# Supplementary Note: Single-Site and Paired Edits in a Nanobody Facing an ABM Domain

The target is an ABM domain-containing protein from Betaproteobacteria, possibly one domain of a longer sequence. The site considered here poses a mixed chemical problem. It lies mostly on helices, where greasy side chains sit among small serines and glycines, with polar and charged groups close by. A binder has to cover the greasy surface with side chains of suitable size, and also satisfy the polar groups without burying a charge that has no partner.

The binder is a nanobody. Structures and binding effects alike are computed here, not measured, and whether any of these designs binds in reality is unknown.

Target sequence: MNPINVIITFEAKPERASAFAQLMQQVKQSLPSADGCRGVRLYGHGDNVCMFTLVESWESRSKHEAHIAGVVSSGAWDTMAAELAGAPVSSYCNEL

Starting nanobody: EVQLVESGGGLVQAGGSLRLSCVASGIDILSYTMAWYRQPPGNERDWVATIAPLEVKYADSVKGRFTVSRDNAKNTLYLQMNSLEPEDTATYYCWDDERKIWGQGTLVTVSS

Folding the sequences together gives this model.
Amino acid sequence: MNPINVIITFEAKPERASAFAQLMQQVKQSLPSADGCRGVRLYGHGDNVCMFTLVESWESRSKHEAHIAGVVSSGAWDTMAAELAGAPVSSYCNEL
Amino acid sequence: EVQLVESGGGLVQAGGSLRLSCVASGIDILSYTMAWYRQPPGNERDWVATIAPLEVKYADSVKGRFTVSRDNAKNTLYLQMNSLEPEDTATYYCWDDERKIWGQGTLVTVSS
Repeated sequence: MNPINVIITFEAKPERASAFAQLMQQVKQSLPSADGCRGVRLYGHGDNVCMFTLVESWESRSKHEAHIAGVVSSGAWDTMAAELAGAPVSSYCNEL
Repeated sequence: EVQLVESGGGLVQAGGSLRLSCVASGIDILSYTMAWYRQPPGNERDWVATIAPLEVKYADSVKGRFTVSRDNAKNTLYLQMNSLEPEDTATYYCWDDERKIWGQGTLVTVSS
């Protein structure tokens, strides 16, 4: 097993920031139960109330890829993307 | 005045497949969080699946066999049911978790 971390930052449209914050709290609560997810932390940005960062821990990159594929293919991603000011920024990271 | 109408139920043999649809009317877009429930004959409603912006979750009994999806342009929620078993026999309901409303239900009967 090769554990991996995912760091992803979202910027919500200004008029949707409050609704997006509530949505991010819901994700924080439920994402840890996804197959292969080991935990998640949610961060706001002190200099931008529209920005939110998830730090996710996964059993493997393949587990995370399968999860994202499901979110995309289901149409759920499109619903979220409509709330964003631009494309999210993400990366896979190993703990050193 | 928001209404959810399920369709696609029917009689199917074990091992078969069905796709259920739930069409929302009275609104322009589906809520962020939608779910499927089912009520076996003589029993309470059981959670089946939930679709939310970064989450798609399934009850253990259907994981790997059922797939929930949505088409926002059509205001439609779907449930693809594969490898159906007699214990999947139930009335299936669409649930809008944000508005707290149920659909009318569509009956699925799986025969051996």

Residues are numbered sequentially along each chain, not by an antibody scheme. In the starting model, CDR1 of the binder contributes Tyr32, which hydrogen-bonds to target Arg16 and Glu83 and packs against Leu23, Thr79 and Glu83, and Thr33, which hydrogen-bonds to Gln26. CDR2 contributes Ile51, Pro53, Leu54 and Glu55. Framework residues Ser69, Arg70 and Asn72 add contacts around target Ser74, Gly75 and Thr79. Each round edits the reference, meaning the best design so far.

## Round 1: Glu55Ile

This edit replaces a charged CDR2 side chain with a greasy one. The predicted effect is positive, and Glu55Ile enters the reference. In the starting model, Glu55 hydrogen-bonds to and packs against target Ser30. Ile55 gives up that hydrogen bond but touches Ser30, Ala34 and His67. A likely reason is that an uncharged side chain suits these small, mostly uncharged surroundings better than a carboxylate does.

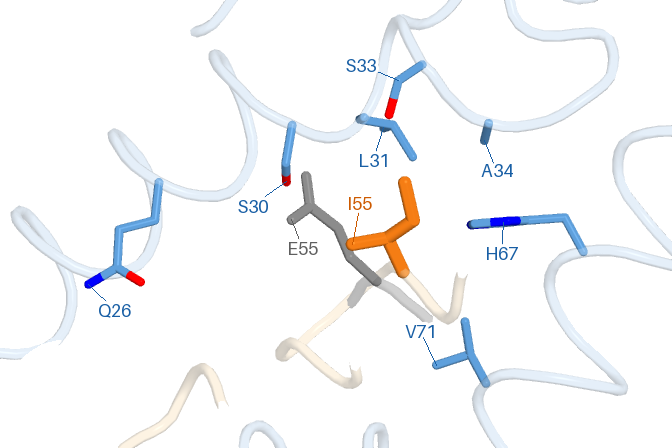
Close-up of Glu55Ile, with the old side chain in gray, the new one in orange and target residues, among them Ser30, Ala34 and His67, in blue. Each close-up shows one of several predicted models, with close polar atoms joined by dashes; the description keeps to bonds found in a majority of the models.

## Round 2: Pro53Phe

Here a CDR2 proline becomes a large aromatic residue. The model predicts a large loss, so the reference keeps Pro53. That proline packs against target Leu23 and Met80, a greasy patch that might seem to welcome a phenylalanine. With Phe53, however, the model cannot place the interface with confidence. Phenylalanine's bulk may be more than the space allows.

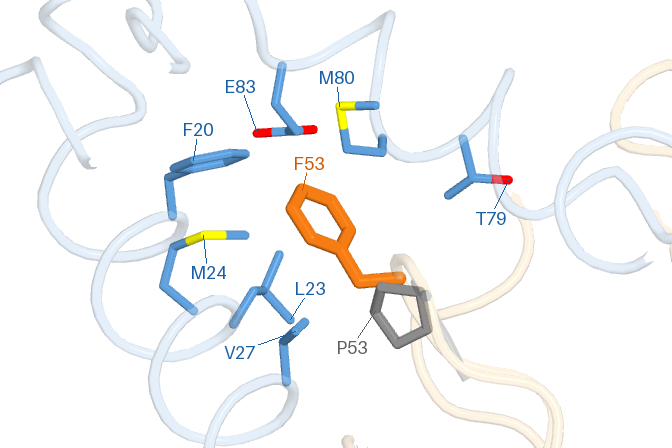
Close-up of Pro53Phe, with target residues including Leu23, Val27 and Met80.

## Round 3: Ile51Gln/Leu54Met

Two CDR2 positions change together, one from greasy to polar and the other from leucine to the longer, more flexible methionine. A large predicted loss follows, and neither edit is kept. In the reference, Ile51 packs against target Ser74 and Ala76. Leu54 packs against Val27, Trp77 and Met80, while its backbone hydrogen-bonds to His67. The edited pair yields no reliable placement, and the round cannot say which change does the harm.

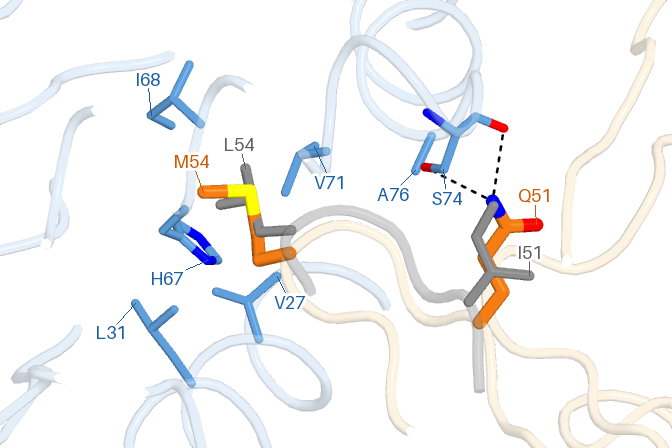
Close-up of Ile51Gln/Leu54Met, with target residues including Val27, His67, Ser74 and Ala76.

## Round 4: Tyr32Glu

The CDR1 tyrosine gives way to a negatively charged residue. Its predicted effect is strongly negative, and Tyr32 stays. Tyr32 hydrogen-bonds to target Arg16 and Glu83 and packs against Leu23, Thr79 and Glu83. Glutamate could in principle pair with Arg16, but it would also bring a second negative charge towards Glu83, which may be the larger problem. The model finds no dependable position for it.

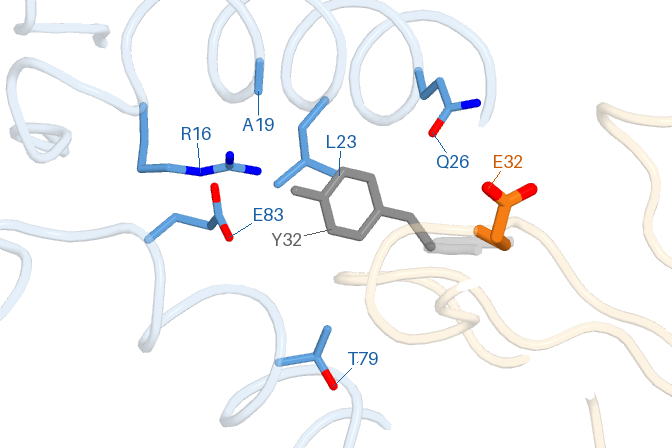
Close-up of Tyr32Glu, with target residues including Arg16, Leu23, Thr79 and Glu83.

## Round 5: Leu54Val

Leucine at the centre of CDR2 becomes valine, which is equally greasy but slightly smaller. Even so, the predicted loss is large, and the reference is unchanged. Leu54 sits against target Val27, Trp77 and Met80, with its backbone hydrogen-bonded to His67. The valine version has no trustworthy modelled interface to compare. Since greasiness is preserved, the difference in size and shape is the likelier cause.

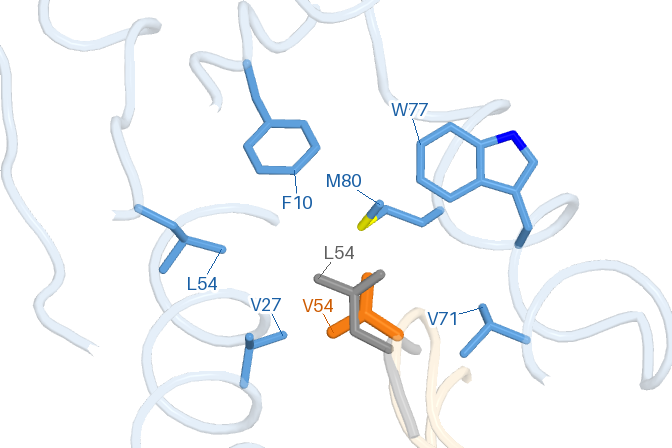
Close-up of Leu54Val, with target residues including Val27, Trp77 and Met80.

## Round 6: Thr33Glu/Pro53Val

This round pairs a charged residue in CDR1 with a greasy one in CDR2. Together they bring a predicted gain, and both join the reference. Thr33 loses its hydrogen bond to target Gln26, and Glu33 makes no lasting contact in its place. Val53 keeps the packing of Pro53 against Leu23 and Met80 and adds Val27. Nearby, Tyr32 loses its hydrogen bond to Arg16. The extra greasy contact of Val53 is a plausible source of the gain, but the two edits are never tested apart.

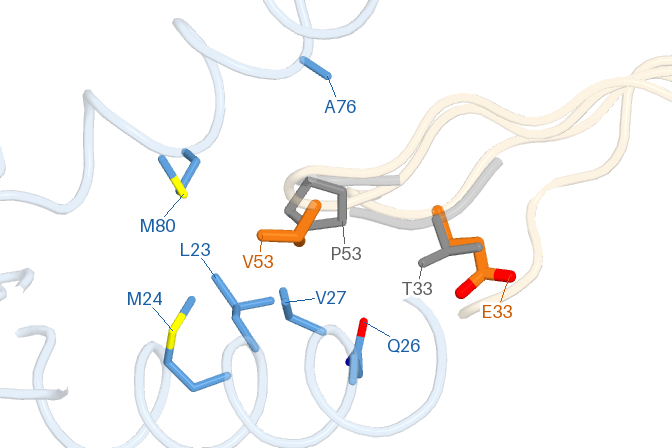
Close-up of Thr33Glu/Pro53Val, with target residues including Leu23, Gln26, Val27 and Met80.

## Round 7: Leu54Ser

Position 54 now receives a small polar side chain. The edit is set aside after a large predicted loss. Ser54 retains packing against target Val27 and the backbone hydrogen bond to His67, and it gains a hydrogen bond to Ser30. Ile55 also picks up a contact with Ser33. What disappears is the packing against Trp77 and Met80, and the new polar contact probably does not repay that loss of greasy surface.

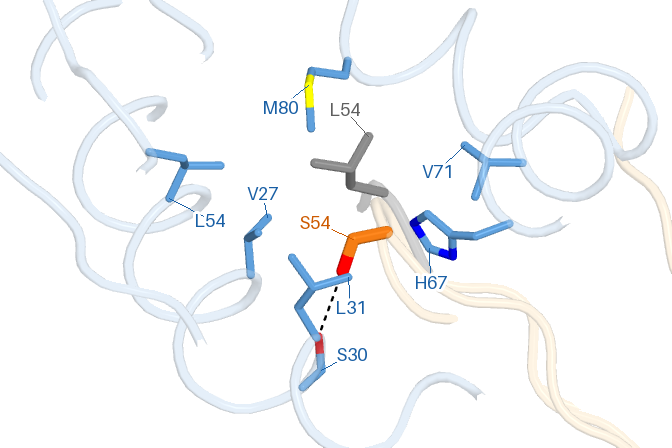
Close-up of Leu54Ser, with target residues including Val27, Ser30, His67 and Met80.

## Round 8: Leu54Ala

Alanine at the same position is small like serine, but not polar. Again the predicted effect is strongly negative, and Leu54 remains. Ala54 still packs against target Val27 and keeps its backbone hydrogen bond to His67, while Ile55 again gains Ser33. The contacts with Trp77 and Met80 are gone once more. Alanine is probably too small to fill the space that leucine occupies.

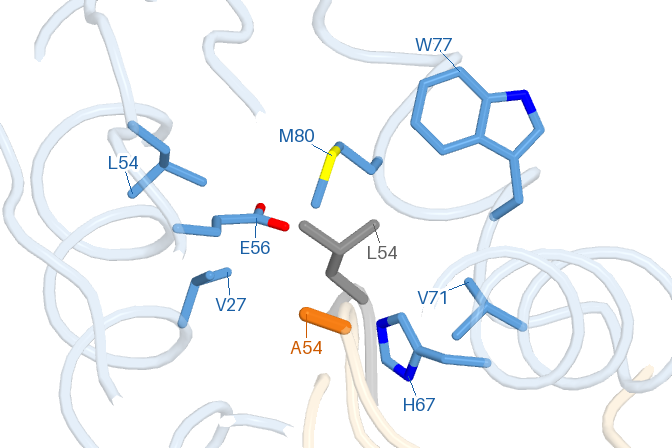
Close-up of Leu54Ala, with target residues including Val27, His67, Trp77 and Met80.

## Round 9: Tyr32Leu

This edit takes the aromatic ring and hydroxyl away from position 32 but leaves a greasy side chain. The outcome is a large predicted loss, so the tyrosine is retained. Leu32 packs against the same three target residues as Tyr32 does: Leu23, Thr79 and Glu83. Leu54 and Ile55 even gain contacts, with Phe10 and Val27 respectively. Missing is the hydrogen bond to Glu83, which leucine's side chain cannot make, and that loss is the most likely explanation.

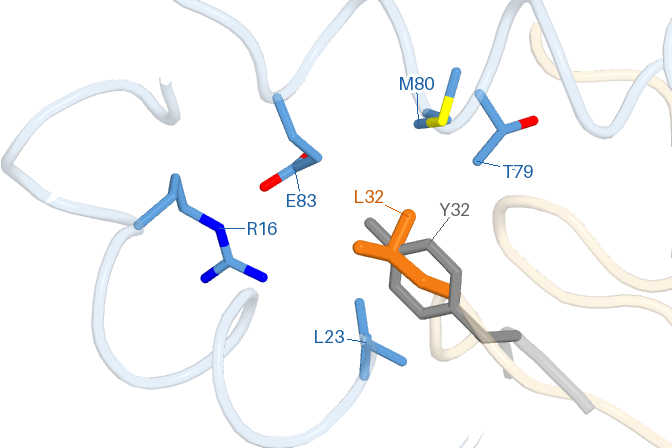
Close-up of Tyr32Leu, with target residues including Leu23, Thr79 and Glu83.

## Round 10: Val53Ala/Leu54Ile

Two neighbouring CDR2 residues change, one to a smaller side chain and the other to an isomer of the same size. The pair brings a large predicted loss and is not adopted. Val53 covers target Leu23, Val27 and Met80, while Leu54 covers Val27, Trp77 and Met80. Neither replacement is modelled with confidence. Reduced greasy cover at position 53 may contribute, but the share of each edit is unknown.

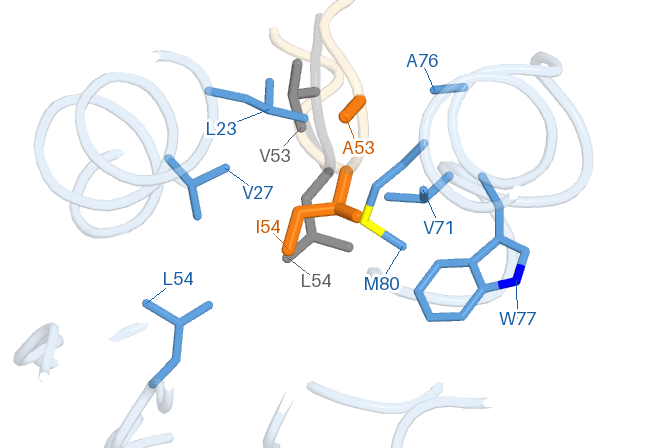
Close-up of Val53Ala/Leu54Ile, with target residues including Leu23, Val27, Trp77 and Met80.

## Round 11: Val56His

A greasy residue at the edge of CDR2 becomes a larger, more polar one. The model returns a strongly negative predicted effect, and Val56 stays. In the reference this valine makes only light contact with target Gly70, Val71 and Ser74, so little packing is at stake. The histidine version nevertheless lacks a reliable placement. Its greater size and polarity may suit this spot poorly, though the contacts alone do not account for so large a loss.

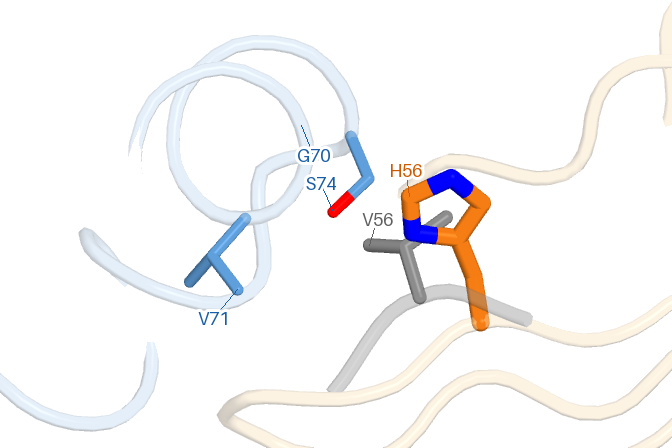
Close-up of Val56His, with target residues Gly70, Val71 and Ser74.

## Round 12: Leu54Phe

Position 54 is now given a larger, aromatic side chain. The predicted loss is large, and the reference stands. Leu54 already packs against target Val27, Trp77 and Met80, and its backbone bonds to His67. With phenylalanine, the model offers no arrangement worth reading in detail. Because greasiness is kept, excess size is the plainest inference.

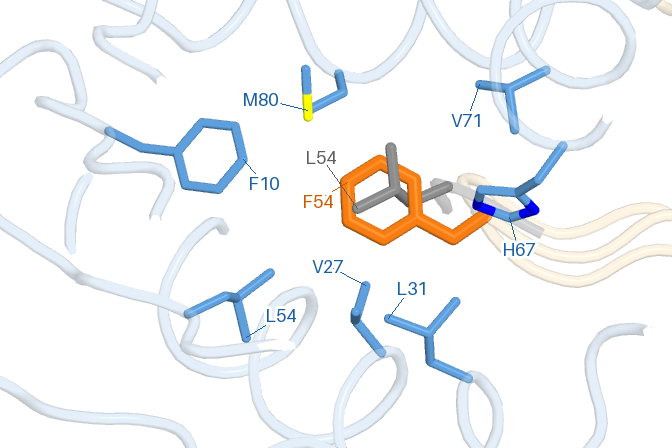
Close-up of Leu54Phe, with target residues including Val27, His67 and Met80.

## Round 13: Ile55Leu

One greasy residue replaces another of equal size at position 55, and only the branching of the side chain differs. The predicted gain is large, and Leu55 becomes part of the reference. Ile55 packs against target Ser30, whereas Leu55 reaches both Ser30 and Ala34. Leucine's shape may suit this shallow surface better, but one added contact does not fully explain an effect of this size.

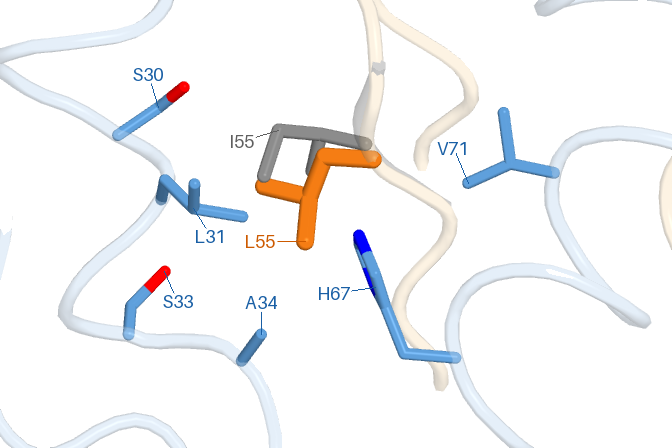
Close-up of Ile55Leu, with target residues including Ser30, Ser33 and Ala34.

## Round 14: Val56Pro

Valine at position 56 is exchanged for proline, a residue of similar size that is also nonpolar. This edit carries a large predicted loss and goes no further. Val56 packs against target Gly70, and the proline version has no confidently modelled contacts. Neither size nor polarity offers an obvious reason, and the contacts leave the result unexplained.

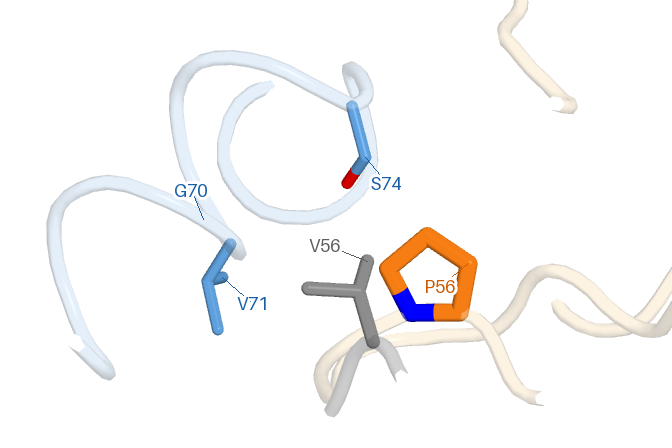
Close-up of Val56Pro, with target residues Gly70, Val71 and Ser74.

## Round 15: Tyr32His

Histidine takes the place of tyrosine in CDR1, keeping an aromatic ring but a smaller one. The result is a predicted loss, plain but less severe than those of Tyr32Glu and Tyr32Leu, and Tyr32 is kept. Tyr32 packs against target Leu23 and Thr79, and its side chain hydrogen-bonds to Glu83 and to the backbone of Thr79. His32 holds no steady contact. Leu30 gains a backbone hydrogen bond to Thr79 and Val56 gains Val71, but Ile51 loses Ser74 and Val53 loses Leu23 and Val27. The smaller side chain probably fails to span the same contacts.

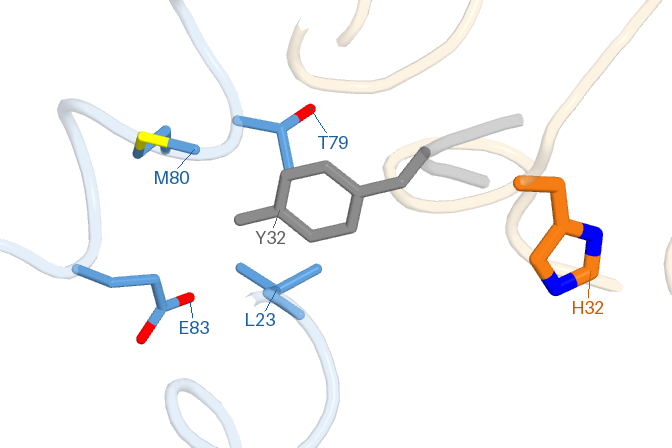
Close-up of Tyr32His, with target residues Leu23, Thr79, Met80 and Glu83.

## Round 16: Ile51Asp/Leu55Phe

One CDR2 residue becomes negatively charged while another becomes a bulky aromatic. The predicted effect of the pair is strongly negative, and the reference keeps Ile51 and Leu55. Ile51 packs against target Ser74 and Ala76, and Leu55 against Ser30 and Ala34. No credible placement emerges for the edited version. A charge beside Ala76 is a likely burden, but the added bulk at position 55 could matter as much.

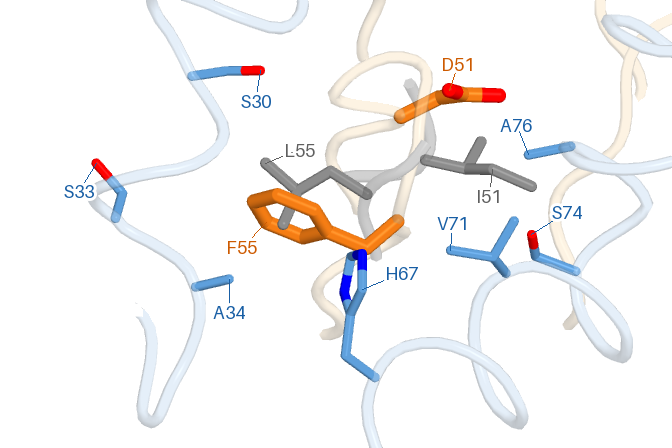
Close-up of Ile51Asp/Leu55Phe, with target residues including Ser30, Ala34, Ser74 and Ala76.

## Round 17: Val53Arg

A compact greasy side chain is replaced by a long, positively charged one. A large predicted loss results, and Val53 remains. It packs against target Leu23, Val27 and Met80, all of them greasy. Arginine has no confident position in the model, and its charge is probably a poor match for that patch.

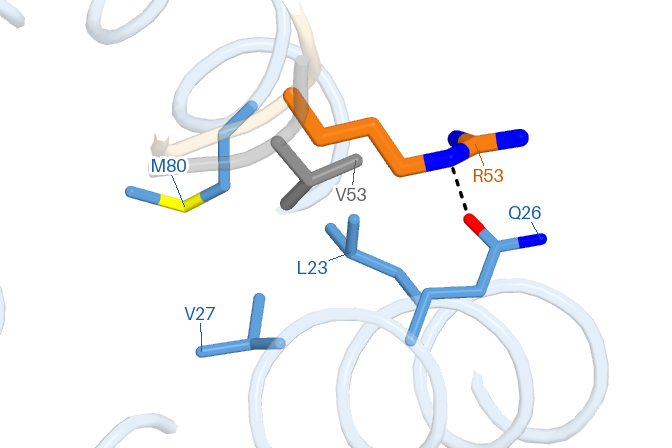
Close-up of Val53Arg, with target residues Leu23, Gln26, Val27 and Met80.

## Round 18: Leu54His

Position 54 receives a polar aromatic ring. The model assigns it a large predicted loss, and the reference is left as it was. His54 keeps target Val27, Met80 and the backbone hydrogen bond to His67, and it gains Leu31 but loses Trp77. Elsewhere, Tyr32 loses its hydrogen bond to the backbone of Thr79, Val56 loses Gly70, and Arg70 no longer packs against Thr79. Histidine's polarity probably fits this greasy setting poorly.

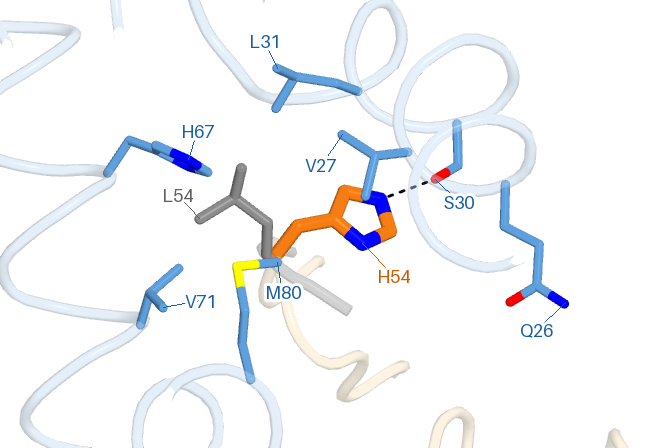
Close-up of Leu54His, with target residues including Val27, Leu31, His67 and Met80.

## The resulting design

The best design overall is the reference set in Round 13. It differs from the starting nanobody by Thr33Glu, Pro53Val and Glu55Leu, and its predicted gain over that start is large. Its interface is modelled with confidence.

Best design: EVQLVESGGGLVQAGGSLRLSCVASGIDILSYEMAWYRQPPGNERDWVATIAVLLVKYADSVKGRFTVSRDNAKNTLYLQMNSLEPEDTATYYCWDDERKIWGQGTLVTVSS

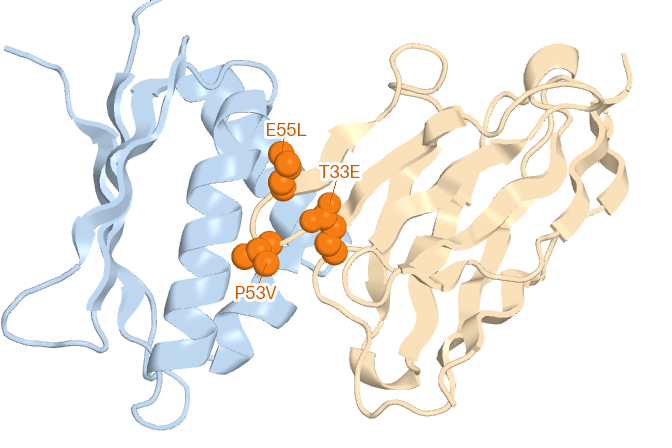
The whole final complex, with the target in pale blue, the binder in pale orange and the side chains that differ from the start as orange spheres.

## What this target wants from a binder

The predictions favor a greasy CDR2 ridge flanked by a tyrosine in CDR1. Position 54 is the most thoroughly tested. It wants leucine, set against target Val27, Trp77 and Met80. Smaller, larger and more polar replacements all bring large predicted losses, even where the backbone hydrogen bond to His67 survives. Methionine and isoleucine also fail there, but only alongside a second edit.

Position 53 favors a compact greasy residue against Leu23, Val27 and Met80. Phenylalanine and arginine are best avoided. Valine arrives together with Thr33Glu, so its own benefit is likely but not isolated, and alanine is tested only in a losing pair. Glu33 itself makes no steady contact in the model, so it offers no clear lesson.

Position 55, facing Ser30 and Ala34, favors an uncharged greasy side chain, with leucine predicted better than isoleucine and isoleucine better than glutamate. Phenylalanine is doubtful, having been tried only beside Ile51Asp. Position 56 keeps valine over histidine and proline, for reasons the contacts do not settle.

Position 32 favors tyrosine, which combines packing on Leu23 and Thr79 with a hydrogen bond to Glu83. Leucine matches the packing alone and is predicted far worse, so a replacement should offer both. Ile51 packs against Ser74 and Ala76, and polar or charged substitutes look unpromising, although both were tried only in pairs.

Lys57, which contacts Ser33, and framework residues Ser69, Arg70 and Asn72, which contact Ser74, Gly75 and Thr79, complete the modelled interface. None of them is varied here, so keeping them is a cautious choice and not a tested rule.